The target was a bacterial clan AA aspartic protease: MGLVYADIELINAEDVALARRYVIGEDEIKKINVSMLVDTGAYNLCINESIQEQLQLPFIEKRKAQLANGHIEEYDVVGPVKVKFKNRNTVCNALVLDGSNEPLLGAIPLEDMDVLVHPLRQELIVNPEHPYFAQMKLK

The starting binder was an antibody Fv: VH: QVQLVQSGAEVKKPGASVKVSCKAFGYIFIIYYTHWVRQAPGQGLEWVGWIKNRLGITNYAQKFQGRVTMTRDTSISTAYMELSRLRSDDTAVYYCARGHFLYVYLDIWGQGTMVTVSS VL: DIQMTQSPSSVSASVGDRVTIACRASESKNAFFNWYQQRPGKAPQLLIYAAVVLFSGVPSRFSGSGSGTDFTLTINSLQPEDFATYYCQQYYNYRVTFGGGTKLEIK

Co-folded model of the target and the binder:
Amino acid sequence: MGLVYADIELINAEDVALARRYVIGEDEIKKINVSMLVDTGAYNLCINESIQEQLQLPFIEKRKAQLANGHIEEYDVVGPVKVKFKNRNTVCNALVLDGSNEPLLGAIPLEDMDVLVHPLRQELIVNPEHPYFAQMKLK
Amino acid sequence: QVQLVQSGAEVKKPGASVKVSCKAFGYIFIIYYTHWVRQAPGQGLEWVGWIKNRLGITNYAQKFQGRVTMTRDTSISTAYMELSRLRSDDTAVYYCARGHFLYVYLDIWGQGTMVTVSS
Amino acid sequence: DIQMTQSPSSVSASVGDRVTIACRASESKNAFFNWYQQRPGKAPQLLIYAAVVLFSGVPSRFSGSGSGTDFTLTINSLQPEDFATYYCQQYYNYRVTFGGGTKLEIK
């Protein structure tokens, strides 16, 4: 089974709120398009320092996170960030990885966007049963 | 290493309730679903429902709607299924299984819990 | 409400035979489709997902095919350990449905 990448738009959600209140213009909203590794072994959205430099997401806290090799390391948590894939979007926080490590799309944003992996093409797709909107069954 | 361990067999009378536990080991519990599937003696597999371990959101097969409750405790990586108003045709082995939300398959199964409903 | 009709309900075959098990969905939904093996007294085990993809550790004598409403599991060169019951499974609209099962008996 090969690696799955997705083309993701990341948007500074604080800027979106400021623009809605006329504090900044719409053209001042910081955003970036990135190819992110779909990583079902992790649950967080992870960006790198280069992406954070462009997005200028607010710092929230430092947090310890367990890496795939079992080691625990400390990362900055930033956000909120709006995550867009095709017609899906969600808002979450992100961990900031060192340097230019490849960004990761973890299980939390994936679950919230109601997406699946196409098993033959090995690509991220919107749930074909809900092609226009993400849906979750509420209790 | 990666496994699901279920609570032991239960004998119940008609009208009672049963609660089966399913403890997860060796994986990050909150990024998966837990499914429940039962199998009456000599019969096939019957899906009961699932729970999203992170959010606690559930989806039950229509046959069980109103009688089944699925919960979880994320602090101990454990999922639960409670079936109420038991009747003799609820006698079955109840399995929990790990569900993958992206690929939508059930790759890790518990050992099963026999629930016997008899007067 | 997708129903899965699995056939045959049982089959007897000799070691070395090729066996094909069929599963038909009541609707063509391009749903995710999986195959499981259940040996006597054991929990089911995933064999094939996405109709055609062999799960890790499954012998290459197993294969899946099909699309739409009609799916097959094929076992080439049947082995004694393949004595089991086989289930198809569909995922559609957040719900799971299993076929009725096919019991494979080895002579």

The site ran from T40 and Y43, through the helical residues A107 to D112 and the strand around V117, to loops bearing E129, H130 and M136. Binder residues are marked VH or VL and numbered sequentially along each chain; unmarked residues belong to the target. All structures, and all judgments of stronger, weaker or unchanged binding, were computed rather than measured.

## Candidate 1: VL Y94→S

VL Y94, in CDR-L3, lay against H130 and hydrogen-bonded to D114, H130 and the Q135 backbone. The serine variant was predicted to bind about equally, so the starting design remained the incumbent. Serine made no lasting contact, and VL Y92 lost its hydrogen bond to E129, leaving the tolerance unexplained.

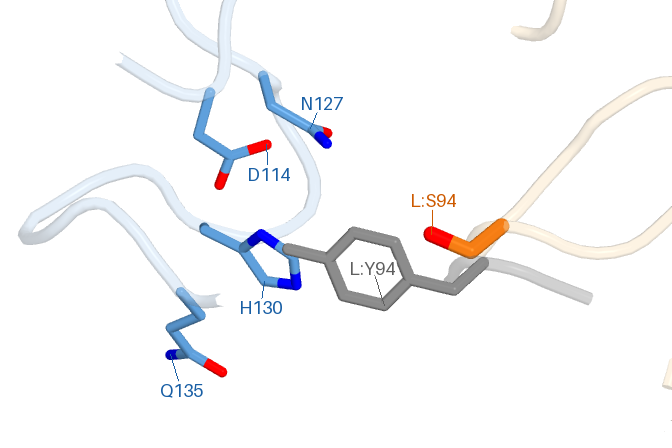
VL Y94→S, with the old side chain gray, the new one orange, and target residues D114, N127, H130 and Q135 blue. In every panel, a dashed line is a polar contact in that particular model; the text counts only contacts that most of the models share.

## Candidate 2: VH R54→H

VH R54, in CDR-H2, touched I108 and formed salt bridges with E111 and D112. Modeling suggested that histidine loosened binding, and arginine was retained. The new residue could not be placed reliably, but a shorter, mostly neutral side chain would presumably pair poorly with the two carboxylates.

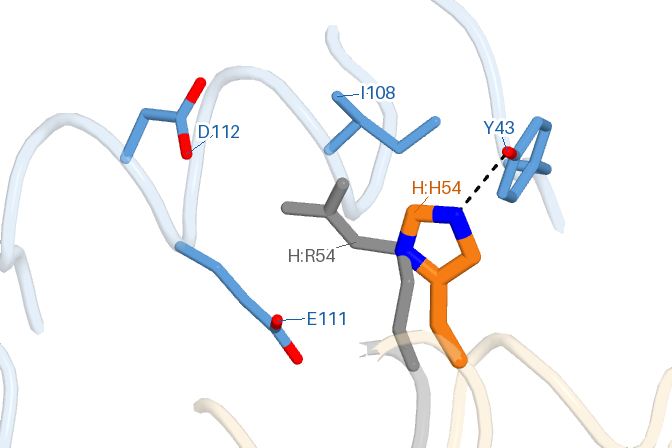
VH R54→H beside I108, E111 and D112.

## Candidate 3: VH H100→R

VH H100, in CDR-H3, rested against T40. Predicted binding deteriorated after the edit, which was discarded. Arginine's position was uncertain, so a poor fit of its length or charge near T40 remained conjecture.

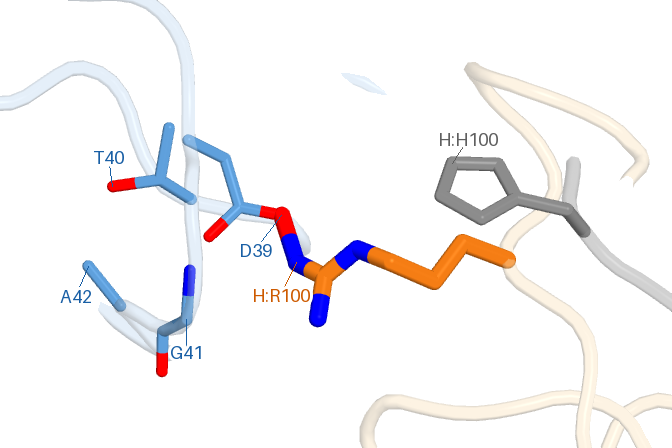
VH H100→R near D39, T40, G41 and A42.

## Candidate 4: VL F32→Y

VL F32, in CDR-L1, contacted L116 and P119. In silico, tyrosine raised affinity, and this candidate became the incumbent. The ring stayed against L116, and the residue gained a hydrogen bond to the V117 backbone. The added hydroxyl probably helped by satisfying a polar group on the target's strand.

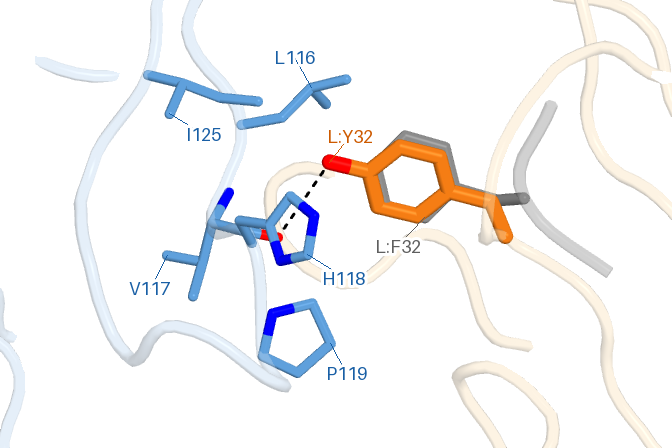
VL F32→Y alongside L116, V117 and P119.

## Candidate 5: VL Y92→F

VL Y92, in CDR-L3, lay against E129 and hydrogen-bonded to it. Next to the incumbent, the phenylalanine variant was expected to bind about as well, and it was not adopted. Its ring still met E129, while VL V53 gained contact with M1. The hydroxyl thus appeared dispensable.

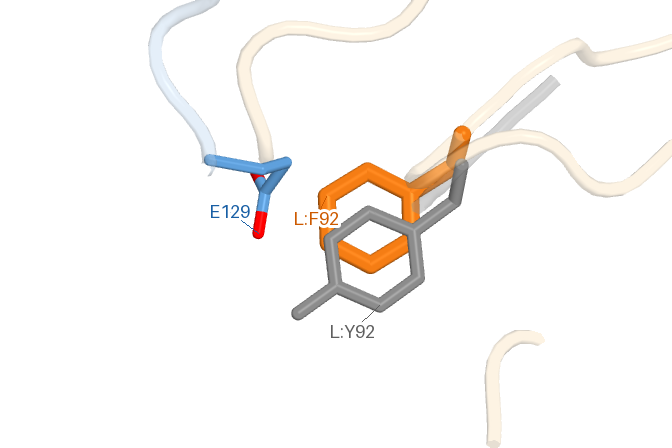
VL Y92→F next to E129.

## Candidate 6: VH I57→W

VH I57, in CDR-H2, touched M136 and K137. With tryptophan, the binder's modeled hold was weaker, so isoleucine stayed. No dependable geometry emerged, although the indole may have been too bulky to sit against this loop.

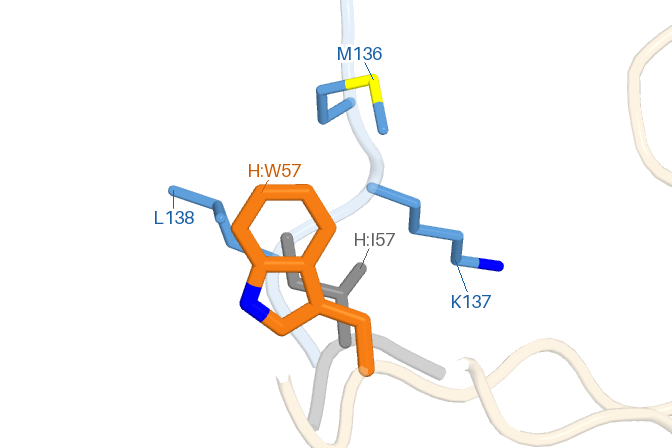
VH I57→W beside M136, K137 and L138.

## Candidate 7: VH F101→M

VH F101, in CDR-H3, sat among T40, A107, L110 and E111. The methionine variant was predicted to bind far better and became the incumbent. Methionine kept these partners except L110. VH L55 gained contact with E111, whereas VH I31 lost G41, and VH H100 lost both packing and a hydrogen bond with T40. A flexible chain perhaps fitted the helix better than a rigid ring, but the contacts alone did not explain so large a gain.

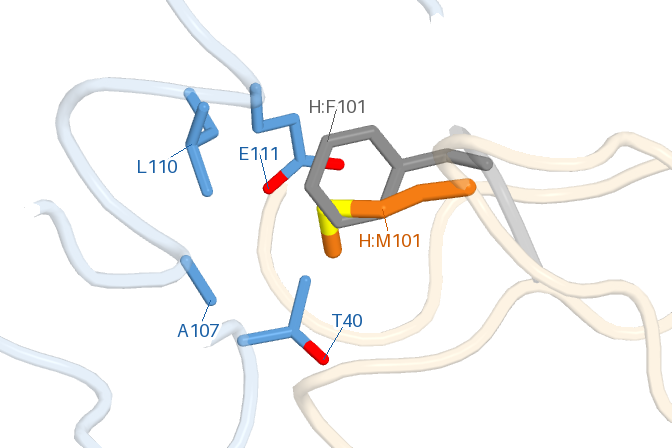
VH F101→M among T40, A107, L110 and E111.

## Candidate 8: VL Y94→L

VL Y94 now contacted D114, N127, H130 and Q135, hydrogen-bonding to D114 and H130. The modeled complex suggested that leucine loosened binding, and the incumbent stood. Leucine touched only H130, and VH K52 lost contact with E111. Hydrophobic bulk apparently could not replace the hydroxyl-bearing ring in this background.

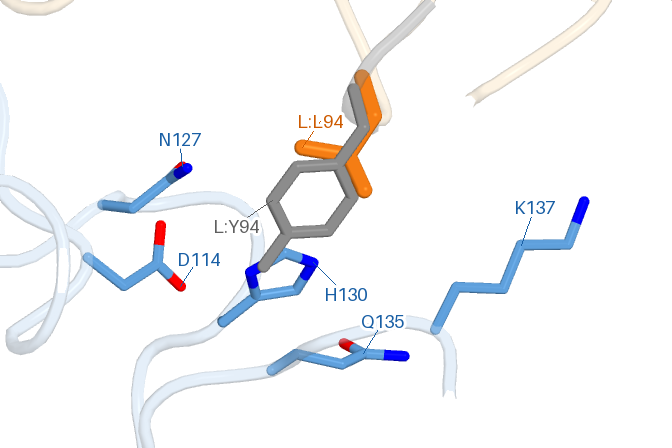
VL Y94→L with D114, N127, H130 and Q135.

## Candidate 9: VL Y94→V

The same tyrosine, bonded to D114 and H130, was next replaced by valine. Computed binding deteriorated, and tyrosine was kept. Valine met E129 instead, VL N93 gained a backbone hydrogen bond to E129, and VL V53 reached M1. However, VH K52 lost E111, and both VH Y103 and VL Y49 lost M1. The new contacts seemingly did not compensate for those surrendered.

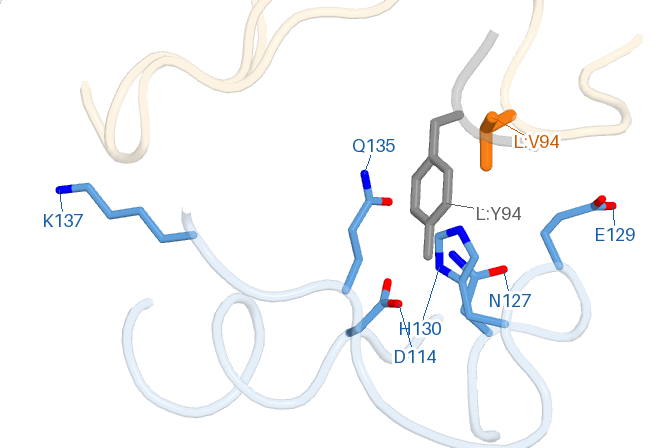
VL Y94→V with D114, N127, E129 and H130.

## Candidate 10: VH L55→D

VH L55, in CDR-H2, lay against E111 and M136. In silico, aspartate lowered affinity sharply and was rejected. Its placement was unresolved, but exchanging a nonpolar contact for a negative charge near E111 and D112 plausibly caused repulsion.

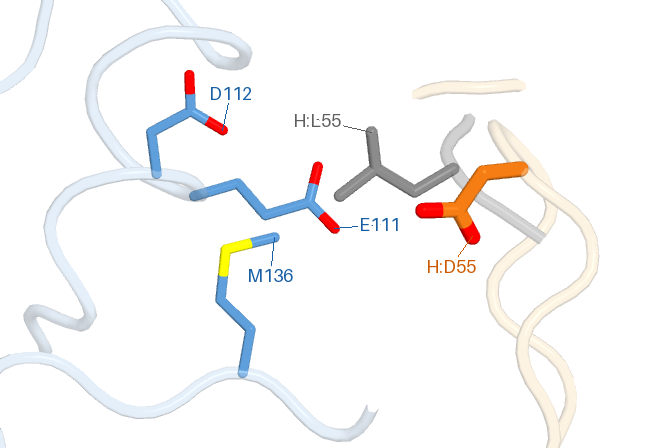
VH L55→D near E111, D112 and M136.

## Candidate 11: VL V53→F

VL V53, in CDR-L2, only grazed M1. Compared with the incumbent, the phenylalanine variant was predicted to bind better, and the edit was carried forward. The ring reached P119 and L120, probably covering nonpolar surface that valine was too short to use.

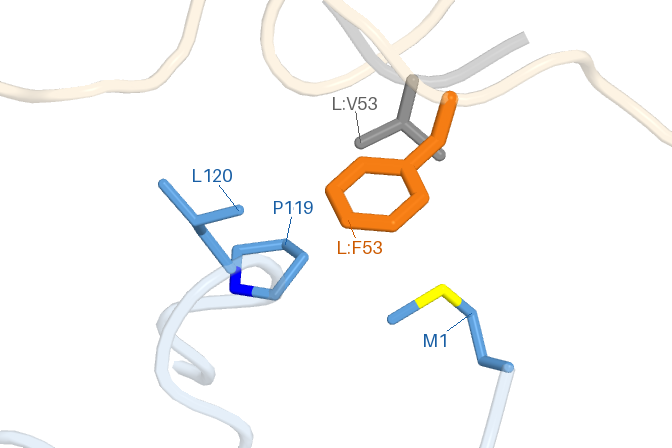
VL V53→F beside M1, P119 and L120.

## Candidate 12: VL Y94→S

Serine was tried again, with VL Y94 now touching D114, N127 and H130 and hydrogen-bonding to D114 and N127. The variant's computed hold was far weaker, and the incumbent stood. Serine made only a backbone hydrogen bond to E129; VH L55 regained M136, and VH I31 lost T40. Because this edit had been neutral in the starting design, the interface may have come to depend more on the tyrosine as other edits accumulated.

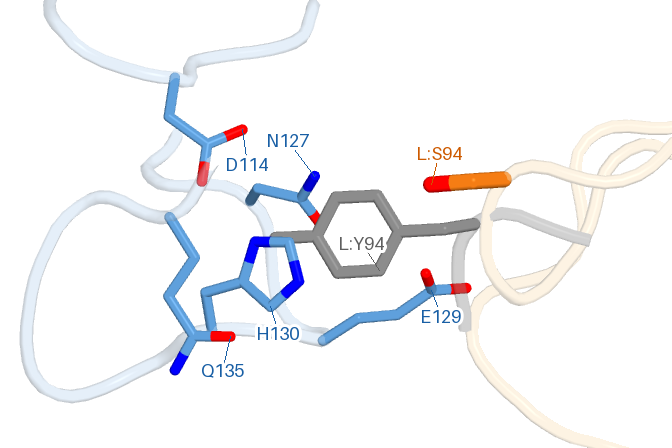
VL Y94→S with D114, N127, E129 and H130.

## Candidate 13: VL Y92→N

VL Y92 at this stage leaned on E129 without a hydrogen bond. The asparagine variant was predicted to bind worse and was set aside. Asparagine scarcely reached E129. VL Y32 gained P119, but VH I31 lost T40 and VH L102 lost L110. Since phenylalanine had been tolerated, the ring seemed to matter more than polarity.

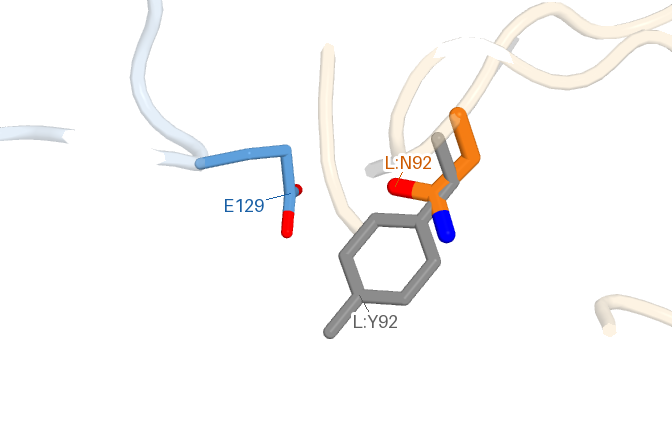
VL Y92→N next to E129.

## Candidate 14: VH L55→H

VH L55 now contacted E111 alone. The modeled complex suggested that histidine loosened binding greatly, so leucine remained. Histidine still touched E111, but VH R54 lost I108 and VH I31 lost T40. Together with the aspartate result, this pointed to a preference for an aliphatic side chain, beyond simply avoiding negative charge.

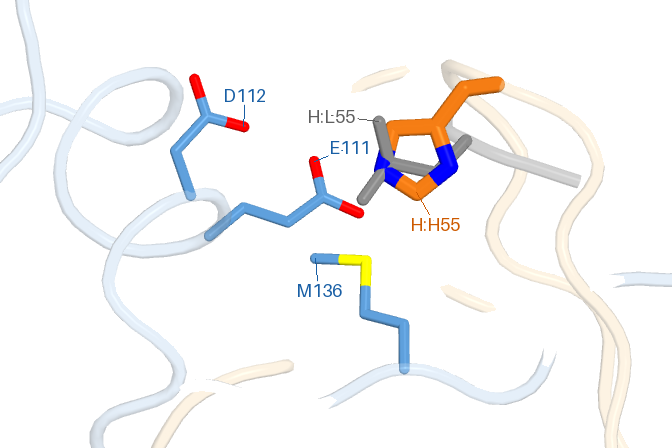
VH L55→H near E111, D112 and M136.

## The resulting design

The best design combined VL F32→Y + VH F101→M + VL V53→F: VH: QVQLVQSGAEVKKPGASVKVSCKAFGYIFIIYYTHWVRQAPGQGLEWVGWIKNRLGITNYAQKFQGRVTMTRDTSISTAYMELSRLRSDDTAVYYCARGHMLYVYLDIWGQGTMVTVSS VL: DIQMTQSPSSVSASVGDRVTIACRASESKNAYFNWYQQRPGKAPQLLIYAAVFLFSGVPSRFSGSGSGTDFTLTINSLQPEDFATYYCQQYYNYRVTFGGGTKLEIK

It was predicted to bind far better than the starting design, and its interface was modeled with confidence.

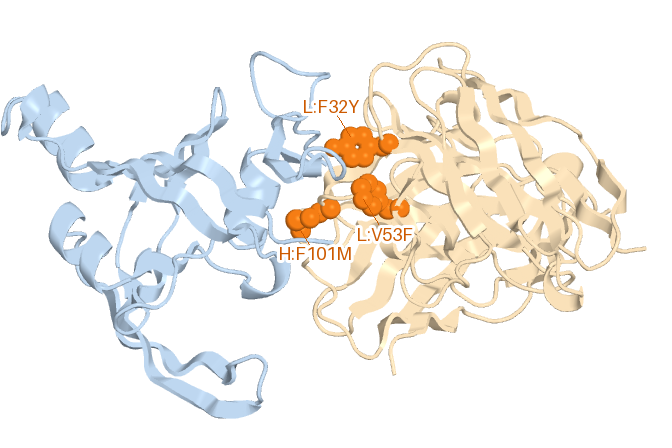
The final complex, with the target pale blue, the binder pale orange and the edited side chains as orange spheres.

## What the predictions favored

At the acidic helix, the predictions favored VH R54 for its salt bridges to E111 and D112, aliphatic VH L55 beside it, and flexible, nonpolar VH M101 against T40, A107 and E111. Along the strand, VH L102, which was never varied, paired with the V117 backbone. The models preferred a tyrosine at VL 32 to bond with that backbone too, and an aromatic ring at VL 53 to cover P119 and L120. At the loops, they favored a ring at VL 92 against E129 and, in the improved designs, tyrosine at VL 94 to reach D114 and its polar neighbors.

They disfavored histidine at VH 54, aspartate or histidine at VH 55, tryptophan at VH 57, arginine at VH 100, asparagine at VL 92 and, once other edits were in place, smaller nonaromatic residues at VL 94.